Client: One arginine stands out on the helical face of my target, an archaeal ATP-cone domain-containing protein, because all three heavy-chain loops of my antibody Fv gather around it.

The target is: MTQVIKRGGKRRQAFSPSKIRDAIRKTAKEAGFSPSKVEETVKEVGNGVIDFFGKKKVVKSVDIRRSVLGRLGRKAKVLASKWKSFERKKSGRF

The starting design is: VH: QVQLVQSGAEVKKPGASVKVSCKGSGYIFTYNFIHWVRQAPGQRLEWIGEILPVDDFTRYNQKFKGRVTLTVDISASTAYMELSSLRSEDTAVYYCARGPYWGGELDIWGQGTLVTVSS VL: DVVMTQSPLSLPVTPGEPASISCRSSQSLLYSGGNNLLNWYLQKPGQSPQLLIYGASNRASGVPDRFSGSGSGTDFTLKISRVEAEDVGVYYCMQDLQAPLTFGQGTKVEIK

The predicted pose of the binder on its target:
């Protein structure tokens, strides 16, 4: 089971594909995407992140957040903007 | 000081492959895209693709589909571009450049690597 | 692909005179909130390109204020208020709205 290192390096949590997908879904909805485009975004961005990090034993939460941000921005720039706003408010939890 | 340093010039025969390296320093390598751009003699700049080092996320210009592979070695802060099945029209200077997460402005460029393809 | 078209392709100038370069895109580069995803680069003889302008009108770090960019949508202009000898080279516009990122043909600025 992939473990996620939180800020400070002392806390670990299990890697959660559902948390990643849910955060992306929320971001796409807030960007005004249609339901079908929301799910397309979740699949395209989420699967890439989950496939890459889910193969590792230990990952840093900051690296996951940067991966999501970079992929979202290439899907549509508004997604990156919404994600950054969400991250500032919520400390970018994963 | 932020910089990108590329490997040296290469001479190749048609059908061969070339792998150009691009080492970044002076910044957090994993937090910027690395783009690859080429310039054939007397021609405009042409975008090849980009890679995000933190997770190997890539996008390619479809013109190069199936022939180009972008990779990174995070521990060495180095990006690589491999171009296969080389043709004479692939003779160009190949640049790496740094860009931000959601923009494409290329603020730091490598010095360029001349790849010459001749029989 | 978004097609980028520059004019003129060759621009001989006298030092101290102004210069103006036009760039047109085949589709609007206007992104939400008035942001135009258009960049300008200068490639001096024998050098790598260097970023001059991003977002159509923002000067990159270290770029002299004699360089300015303007325009919106499909029509963009780079101006040099007083050309200096070190300004010679090829100027490229580039769109970063969508992949593939595409460049104009270039405008060669040279001293006449």
């Amino acid at each position: 089971m992939t473990q996620v290192i939180k800020r400070g390096g002392k806390r670990r949590q299990a890697f959660s594909p559902s948390k990643i997908r849910d955060a992306i879904r929320k971001t796409a909805k807030e960007a005004g995407f249609s339901p079908s485009k929301v799910e397309e975004t979740v699949k395209e961005v989420g699967n890439g992140v989950i496939d890459f990090f889910g193969k590792k034993k230990v990952v840093k939460s900051v690296d996951i957040r940067r991966s999501v941000l970079g992929r979202l921005g290439r899907k549509a720039k508004v997604l990156a903007s919404k994600w950054k706003s969400f991250e500032r408010k919520k400390s970018g939890r994963f | 000081q932020v910089q990108l340093v590329q490997s040296g010039a290469e001479v190749k025969k048609p059908g061969a492959s070339v792998k150009v390296s691009c080492k970044g320093s002076g910044y957090i390598f994993t937090y910027n895209f690395i783009h690859w751009v080429r310039q054939a003699p007397g021609q405009r700049l042409e975008w090849i693709g980009e890679i995000l080092p933190v997770d190997d996320f890539t996008r390619y210009n479809q013109k190069f589909k199936g022939r180009v592979t972008l990779t990174v070695d995070i521990s060495a802060s180095t990006a690589y571009m491999e171009l296969s099945s080389l043709r004479s029209e692939d003779t160009a200077v190949y640049y790496c450049a740094r860009g931000p997460y959601w923009g494409g402005e290329l603020d730091i460029w490598g010095q360029g690597t001349l790849v010459t393809v001749s029989s | 692909d978004v097609v980028m078209t520059q004019s003129p392709l060759s621009l001989p100038v006298t030092p101290g005179e102004p210069a103006s370069i036009s760039c047109r895109s085949s589709q609007s580069l206007l992104y939400s909130g008035g942001n135009n995803l258009l960049n300008w680069y200068l490639q001096k003889p024998g050098q790598s390109p260097q970023l001059l302008i991003y977002g159509a009108s923002n000067r990159a770090s270290g770029v002299p204020d004699r360089f300015s960019g303007s325009g919106s949508g499909t029509d963009f202009t780079l101006k040099i208020s007083r050309v200096e000898a070190e300004d010679v080279g090829v100027y490229y516009c580039m769109q970063d709205l969508q992949a593939p990122l595409t460049f104009g043909q270039g405008t060669k600025v040279e001293i006449k």

Consultant: That is Arg74. Every structure and outcome here is predicted, and nothing rests on measured binding. I mark antibody residues HC for heavy chain or LC for light chain, numbered sequentially along each; unmarked residues are the target's. Each trial alters the template, meaning the best design so far.

Client: HC Asp55 touches Phe52 and Phe53, hydrogen-bonds to Ser67 and forms a salt bridge with Arg71. Before I order HC Asp55 to Tyr, does it hurt binding?

Consultant: Yes, predicted binding suffers badly, and no reliable complex emerges. Tyrosine cannot replace the charge pairing and may be too bulky.

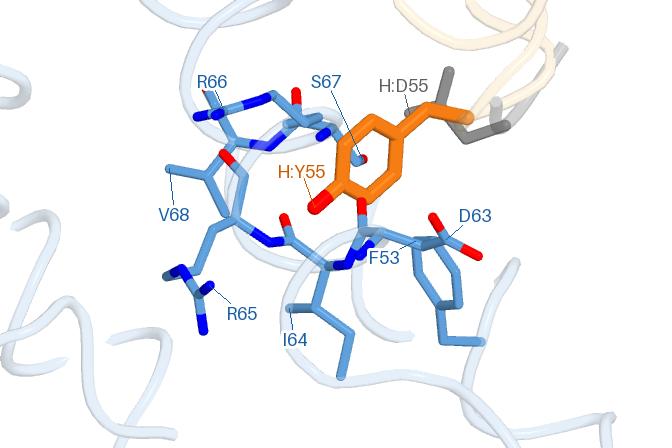
HC Asp55 to Tyr is overlaid on the earlier pose, with the old side chain gray, the new one orange and target residues, including Phe53 and Ser67, blue. Dashes in these pictures mark polar contacts in a single prediction; the text follows the consensus of the predictions, so the two can differ.

Client: HC Phe57 lies against Arg71 and Arg74. True or false: HC Phe57 to Met weakens binding.

Consultant: False; it is predicted to bind about as well. Methionine covers both arginines, and HC Leu52 gains contact with Gly70. A flexible hydrophobic chain apparently substitutes for the ring, but the template keeps phenylalanine.

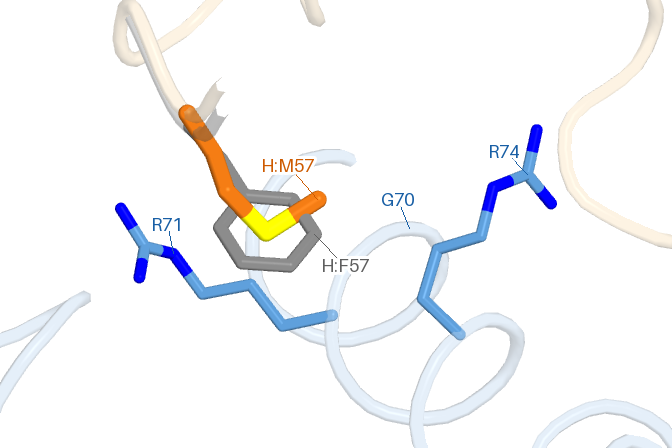
HC Phe57 to Met appears with Gly70, Arg71 and Arg74.

Client: HC Leu52 only grazes Arg66, Ser67 and Gly70. Your verdict on HC Leu52 to Val: tighter, looser or the same?

Consultant: Much looser, by prediction, with no dependable placement. Such faint contacts hardly explain that; perhaps valine's branching near the backbone disturbs the loop.

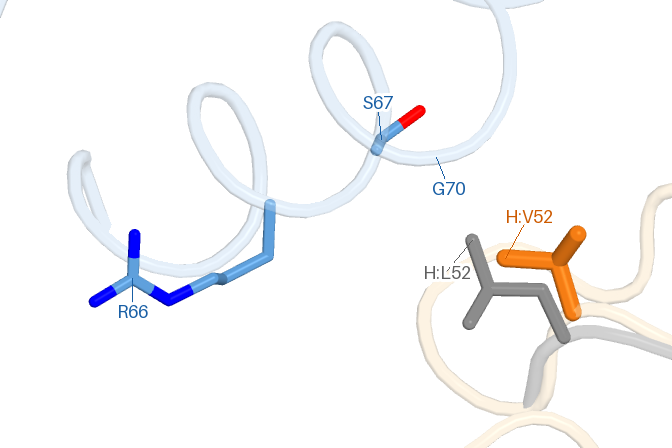
HC Leu52 to Val is overlaid on the earlier pose beside Arg66, Ser67 and Gly70.

Client: HC Tyr31 rests on Arg66. Before I put HC Tyr31 to Asn on the order sheet, does it hurt?

Consultant: No, the computed effect is essentially neutral. The asparagine and HC Thr30 both hydrogen-bond to Arg66, plausibly offsetting the lost ring. Tyrosine stays.

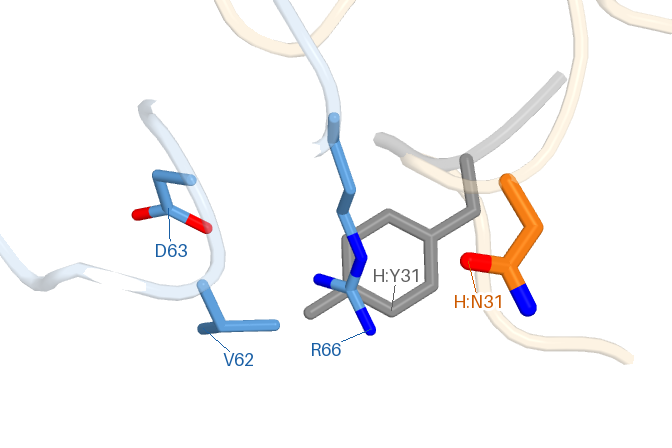
HC Tyr31 to Asn appears with Val62, Asp63 and Arg66.

Client: Back to the aspartate paired with Arg71. True or false: with HC Asp55 to Leu, the antibody binds less well.

Consultant: True, far less well in the model, which finds no convincing arrangement. Leucine is nearer aspartate's size than tyrosine is, suggesting that the missing charge and hydrogen bond matter more than bulk.

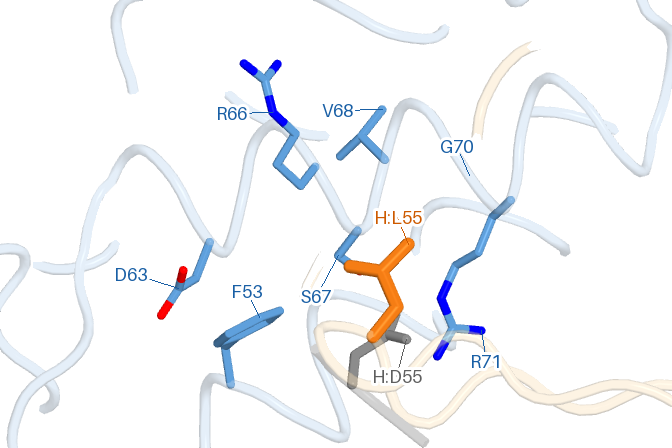
HC Asp55 to Leu is overlaid on the earlier pose near Phe53, Ser67 and Arg71.

Client: HC Val54 sits against Asp63 and Ser67. Is HC Val54 to Lys tighter, looser or the same?

Consultant: Far looser, the prediction says, and the docking becomes uncertain. Although Asp63 offers an opposite charge, a long, charged chain probably fits poorly in valine's space.

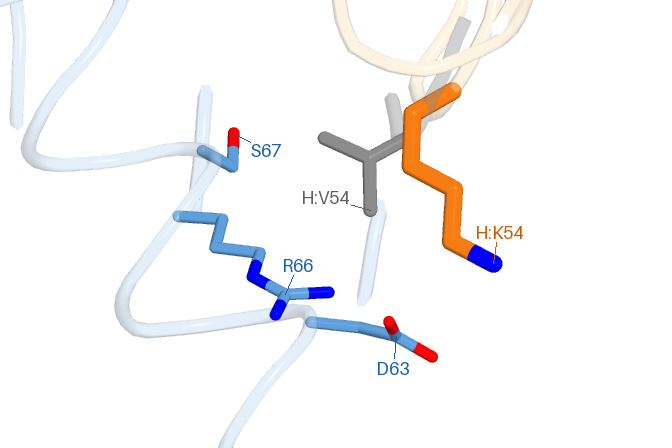
HC Val54 to Lys appears with Asp63, Arg66 and Ser67.

Client: HC Glu50 forms a salt bridge with Arg74. Before I order HC Glu50 to Ala, does it cost binding?

Consultant: Yes, expected binding drops sharply, leaving no trustworthy structure. Alanine removes a countercharge that Arg74 probably needs, especially with the positive HC Arg59 close by.

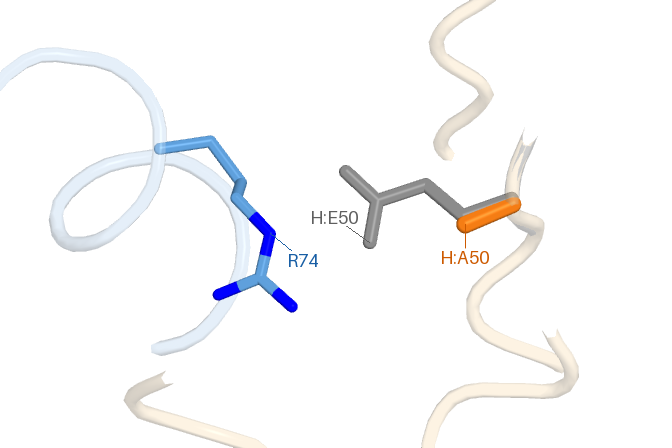
HC Glu50 to Ala is overlaid on the earlier pose beside Arg74.

Client: Take the ring against Arg71 and Arg74 again. True or false: HC Phe57 to Glu binds less well than the template.

Consultant: True; predicted binding is much weaker, with no settled orientation. Since methionine is tolerated, this position seems to need hydrophobic cover for the arginines, which an acid cannot supply.

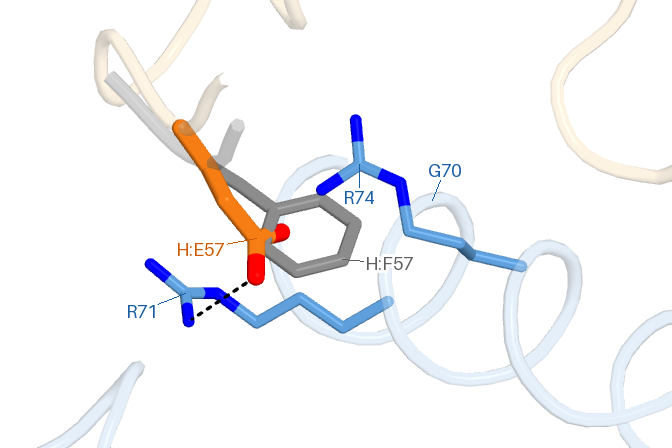
HC Phe57 to Glu appears with Gly70, Arg71 and Arg74.

Client: HC Asp56 touches Phe52. What is the verdict on HC Asp56 to Leu?

Consultant: Tighter, as modelled, so it enters the template. Leucine also touches Phe52, and a nonpolar chain likely suits that ring better than a carboxylate does. HC Glu50 loses its packing against Arg74 in this model.

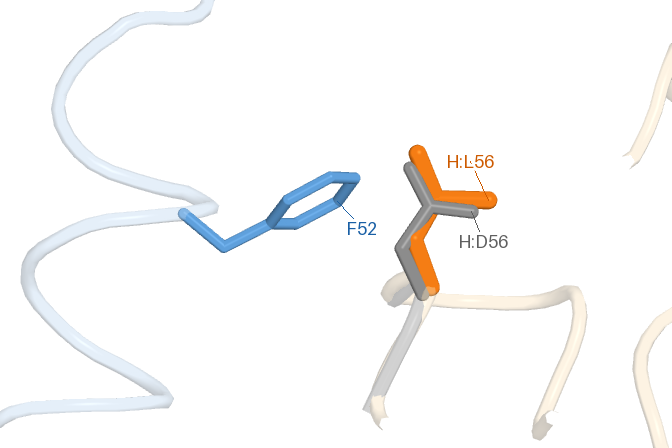
HC Asp56 to Leu appears with Phe52.

Client: HC Phe33 lies over Gly70 and Arg74. Before HC Phe33 to Glu goes on the order sheet, does it hurt?

Consultant: Yes, computed binding suffers greatly, and the complex is poorly defined. Glycine leaves a flat patch of helix that a ring can cover; glutamate there would probably bury a charge.

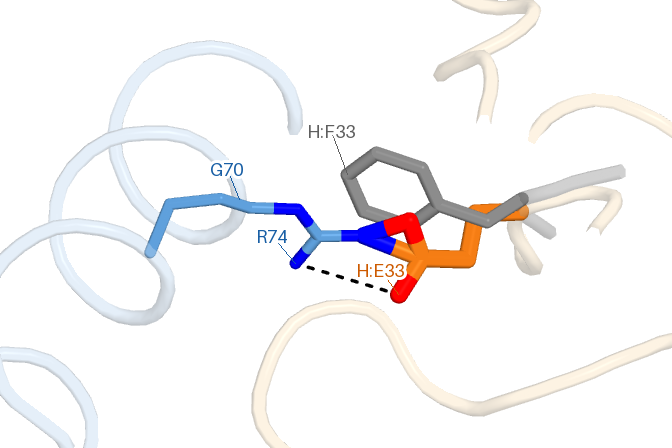
HC Phe33 to Glu appears with Gly70 and Arg74.

Client: HC Tyr101 contacts Arg66 and Leu69. True or false: HC Tyr101 to Met weakens binding.

Consultant: False; it is predicted to bind better, and the mutation is carried forward. Methionine keeps both contacts and recovers a backbone hydrogen bond to Arg74 seen in the starting design. Its flexibility may help the loop settle.

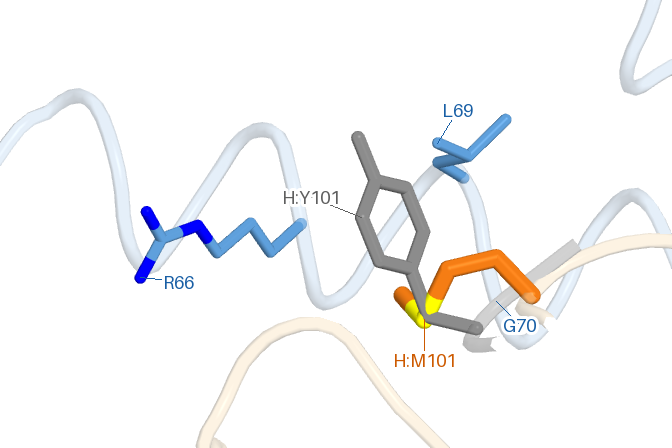
HC Tyr101 to Met appears with Arg66, Leu69 and Gly70.

Client: HC Leu52 still just brushes Arg66, Ser67 and Gly70. HC Leu52 to Phe: tighter, looser or the same?

Consultant: About the same, by prediction. The ring leans on Arg66, and HC Tyr31 gains a hydrogen bond to that arginine. There seems to be room for bulk but little reward, so leucine stays.

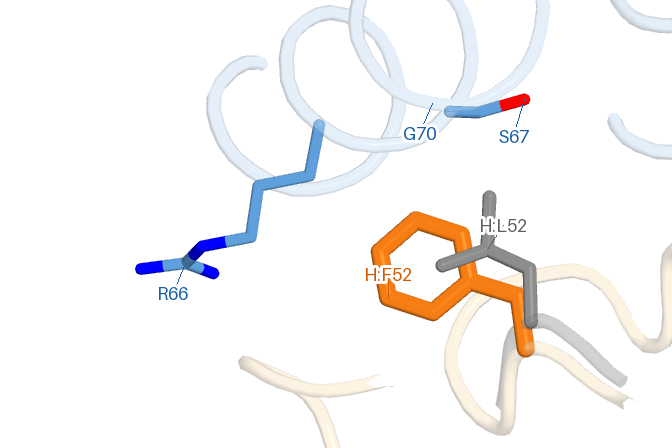
HC Leu52 to Phe appears with Arg66, Ser67 and Gly70.

Client: HC Pro100 scarcely reaches Arg74. Before I order HC Pro100 to Gln, does it harm binding?

Consultant: No, it is predicted to help, and it joins the template. Glutamine makes no lasting target contact, but HC Glu105 gains a salt bridge to Arg74. HC Met101 shifts onto Gly73 and Ala80, giving up Arg66 and its backbone bond to Arg74. Removing proline's constraint probably lets the loop rearrange.

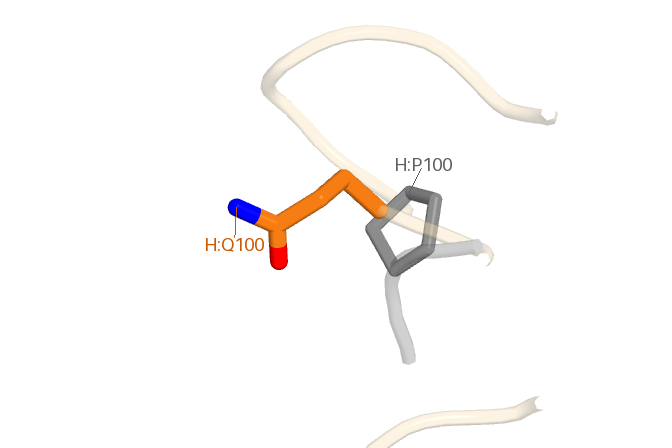
HC Pro100 to Gln appears with no target residue near enough to draw.

Client: LC Leu37 rests against Lys77. True or false: LC Leu37 to Arg binds less well than the template.

Consultant: True, much less well in the prediction. Arginine hardly meets Lys77, plausibly because like charges repel. HC Tyr31 loses its hold on Asp63, and HC Met101 trades Gly73 for Arg66 and Leu69. A new backbone hydrogen bond from HC Gln100 to Arg74 does not appear to compensate.

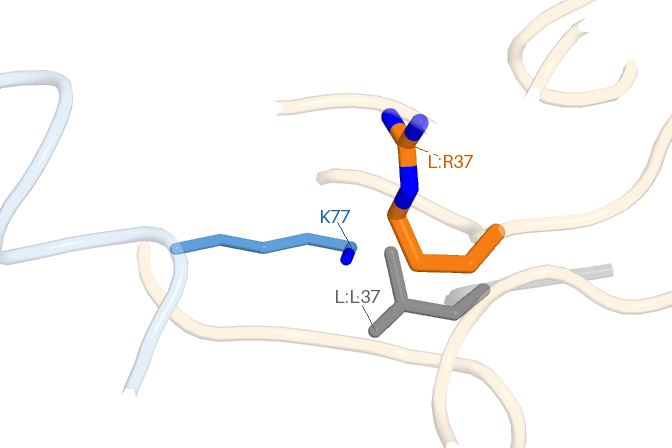
LC Leu37 to Arg appears with Lys77.

Client: Consider the leucine skimming Arg66, Ser67 and Gly70 again. Your verdict on HC Leu52 to Ile?

Consultant: Looser, as computed, so the template stands. Isoleucine has no consistent target contact, and HC Met101 moves from Gly73 and Ala80 to Arg66 and Leu69. Isoleucine and valine both branch at the beta carbon, unlike leucine and phenylalanine, so that shape may be the problem.

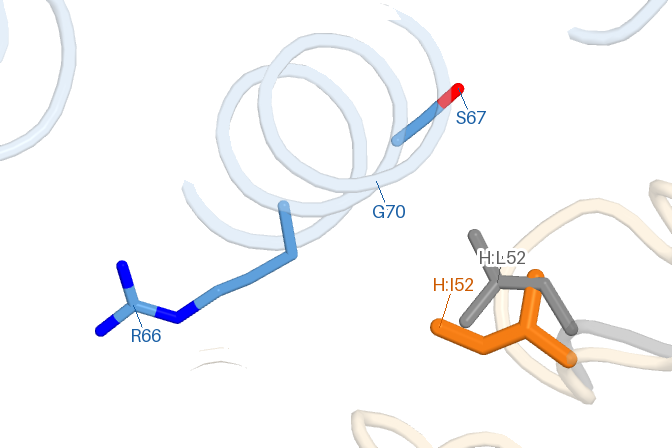
HC Leu52 to Ile appears with Arg66, Ser67 and Gly70.

Client: Which design comes out best overall?

Consultant: The one combining HC Asp56 to Leu, HC Tyr101 to Met and HC Pro100 to Gln. It is predicted to bind far better than the start, with a confidently modelled interface.

Its sequence is: VH: QVQLVQSGAEVKKPGASVKVSCKGSGYIFTYNFIHWVRQAPGQRLEWIGEILPVDLFTRYNQKFKGRVTLTVDISASTAYMELSSLRSEDTAVYYCARGQMWGGELDIWGQGTLVTVSS VL: DVVMTQSPLSLPVTPGEPASISCRSSQSLLYSGGNNLLNWYLQKPGQSPQLLIYGASNRASGVPDRFSGSGSGTDFTLKISRVEAEDVGVYYCMQDLQAPLTFGQGTKVEIK

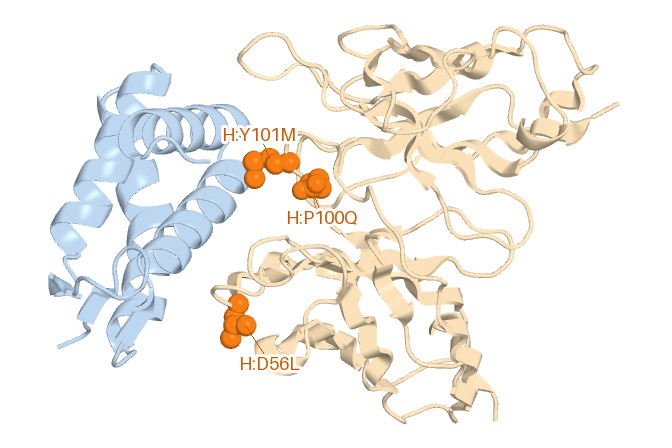
The whole final complex shows the target pale blue, the antibody pale orange and the side chains changed from the start as orange spheres.

Client: So what does this target want from a binder?

Consultant: The predictions favor precisely placed acids against its basic face: HC Asp55 for Arg71 and HC Glu50 for Arg74. In the final model, HC Glu105 also pairs with Arg74 and Lys77, LC Asp96 pairs with Lys77, and HC Trp102 covers Leu69, Ala80 and Lys84, though no trial tests those three positions.

Around the acids, they favor hydrophobic side chains: phenylalanine at HC 33, valine at HC 54, leucine at HC 56 and LC 37, phenylalanine or methionine at HC 57, and methionine at HC 101. Glutamine is preferred to proline at HC 100, apparently for loop shape, while HC 31 accepts tyrosine or asparagine.

They disfavor removing the acids at HC 50 and HC 55, beta-branching at HC 52, and the charged replacements tried at HC 33, HC 54, HC 57 and LC 37. An opposite charge nearby is not enough reason to give up a hydrophobic contact.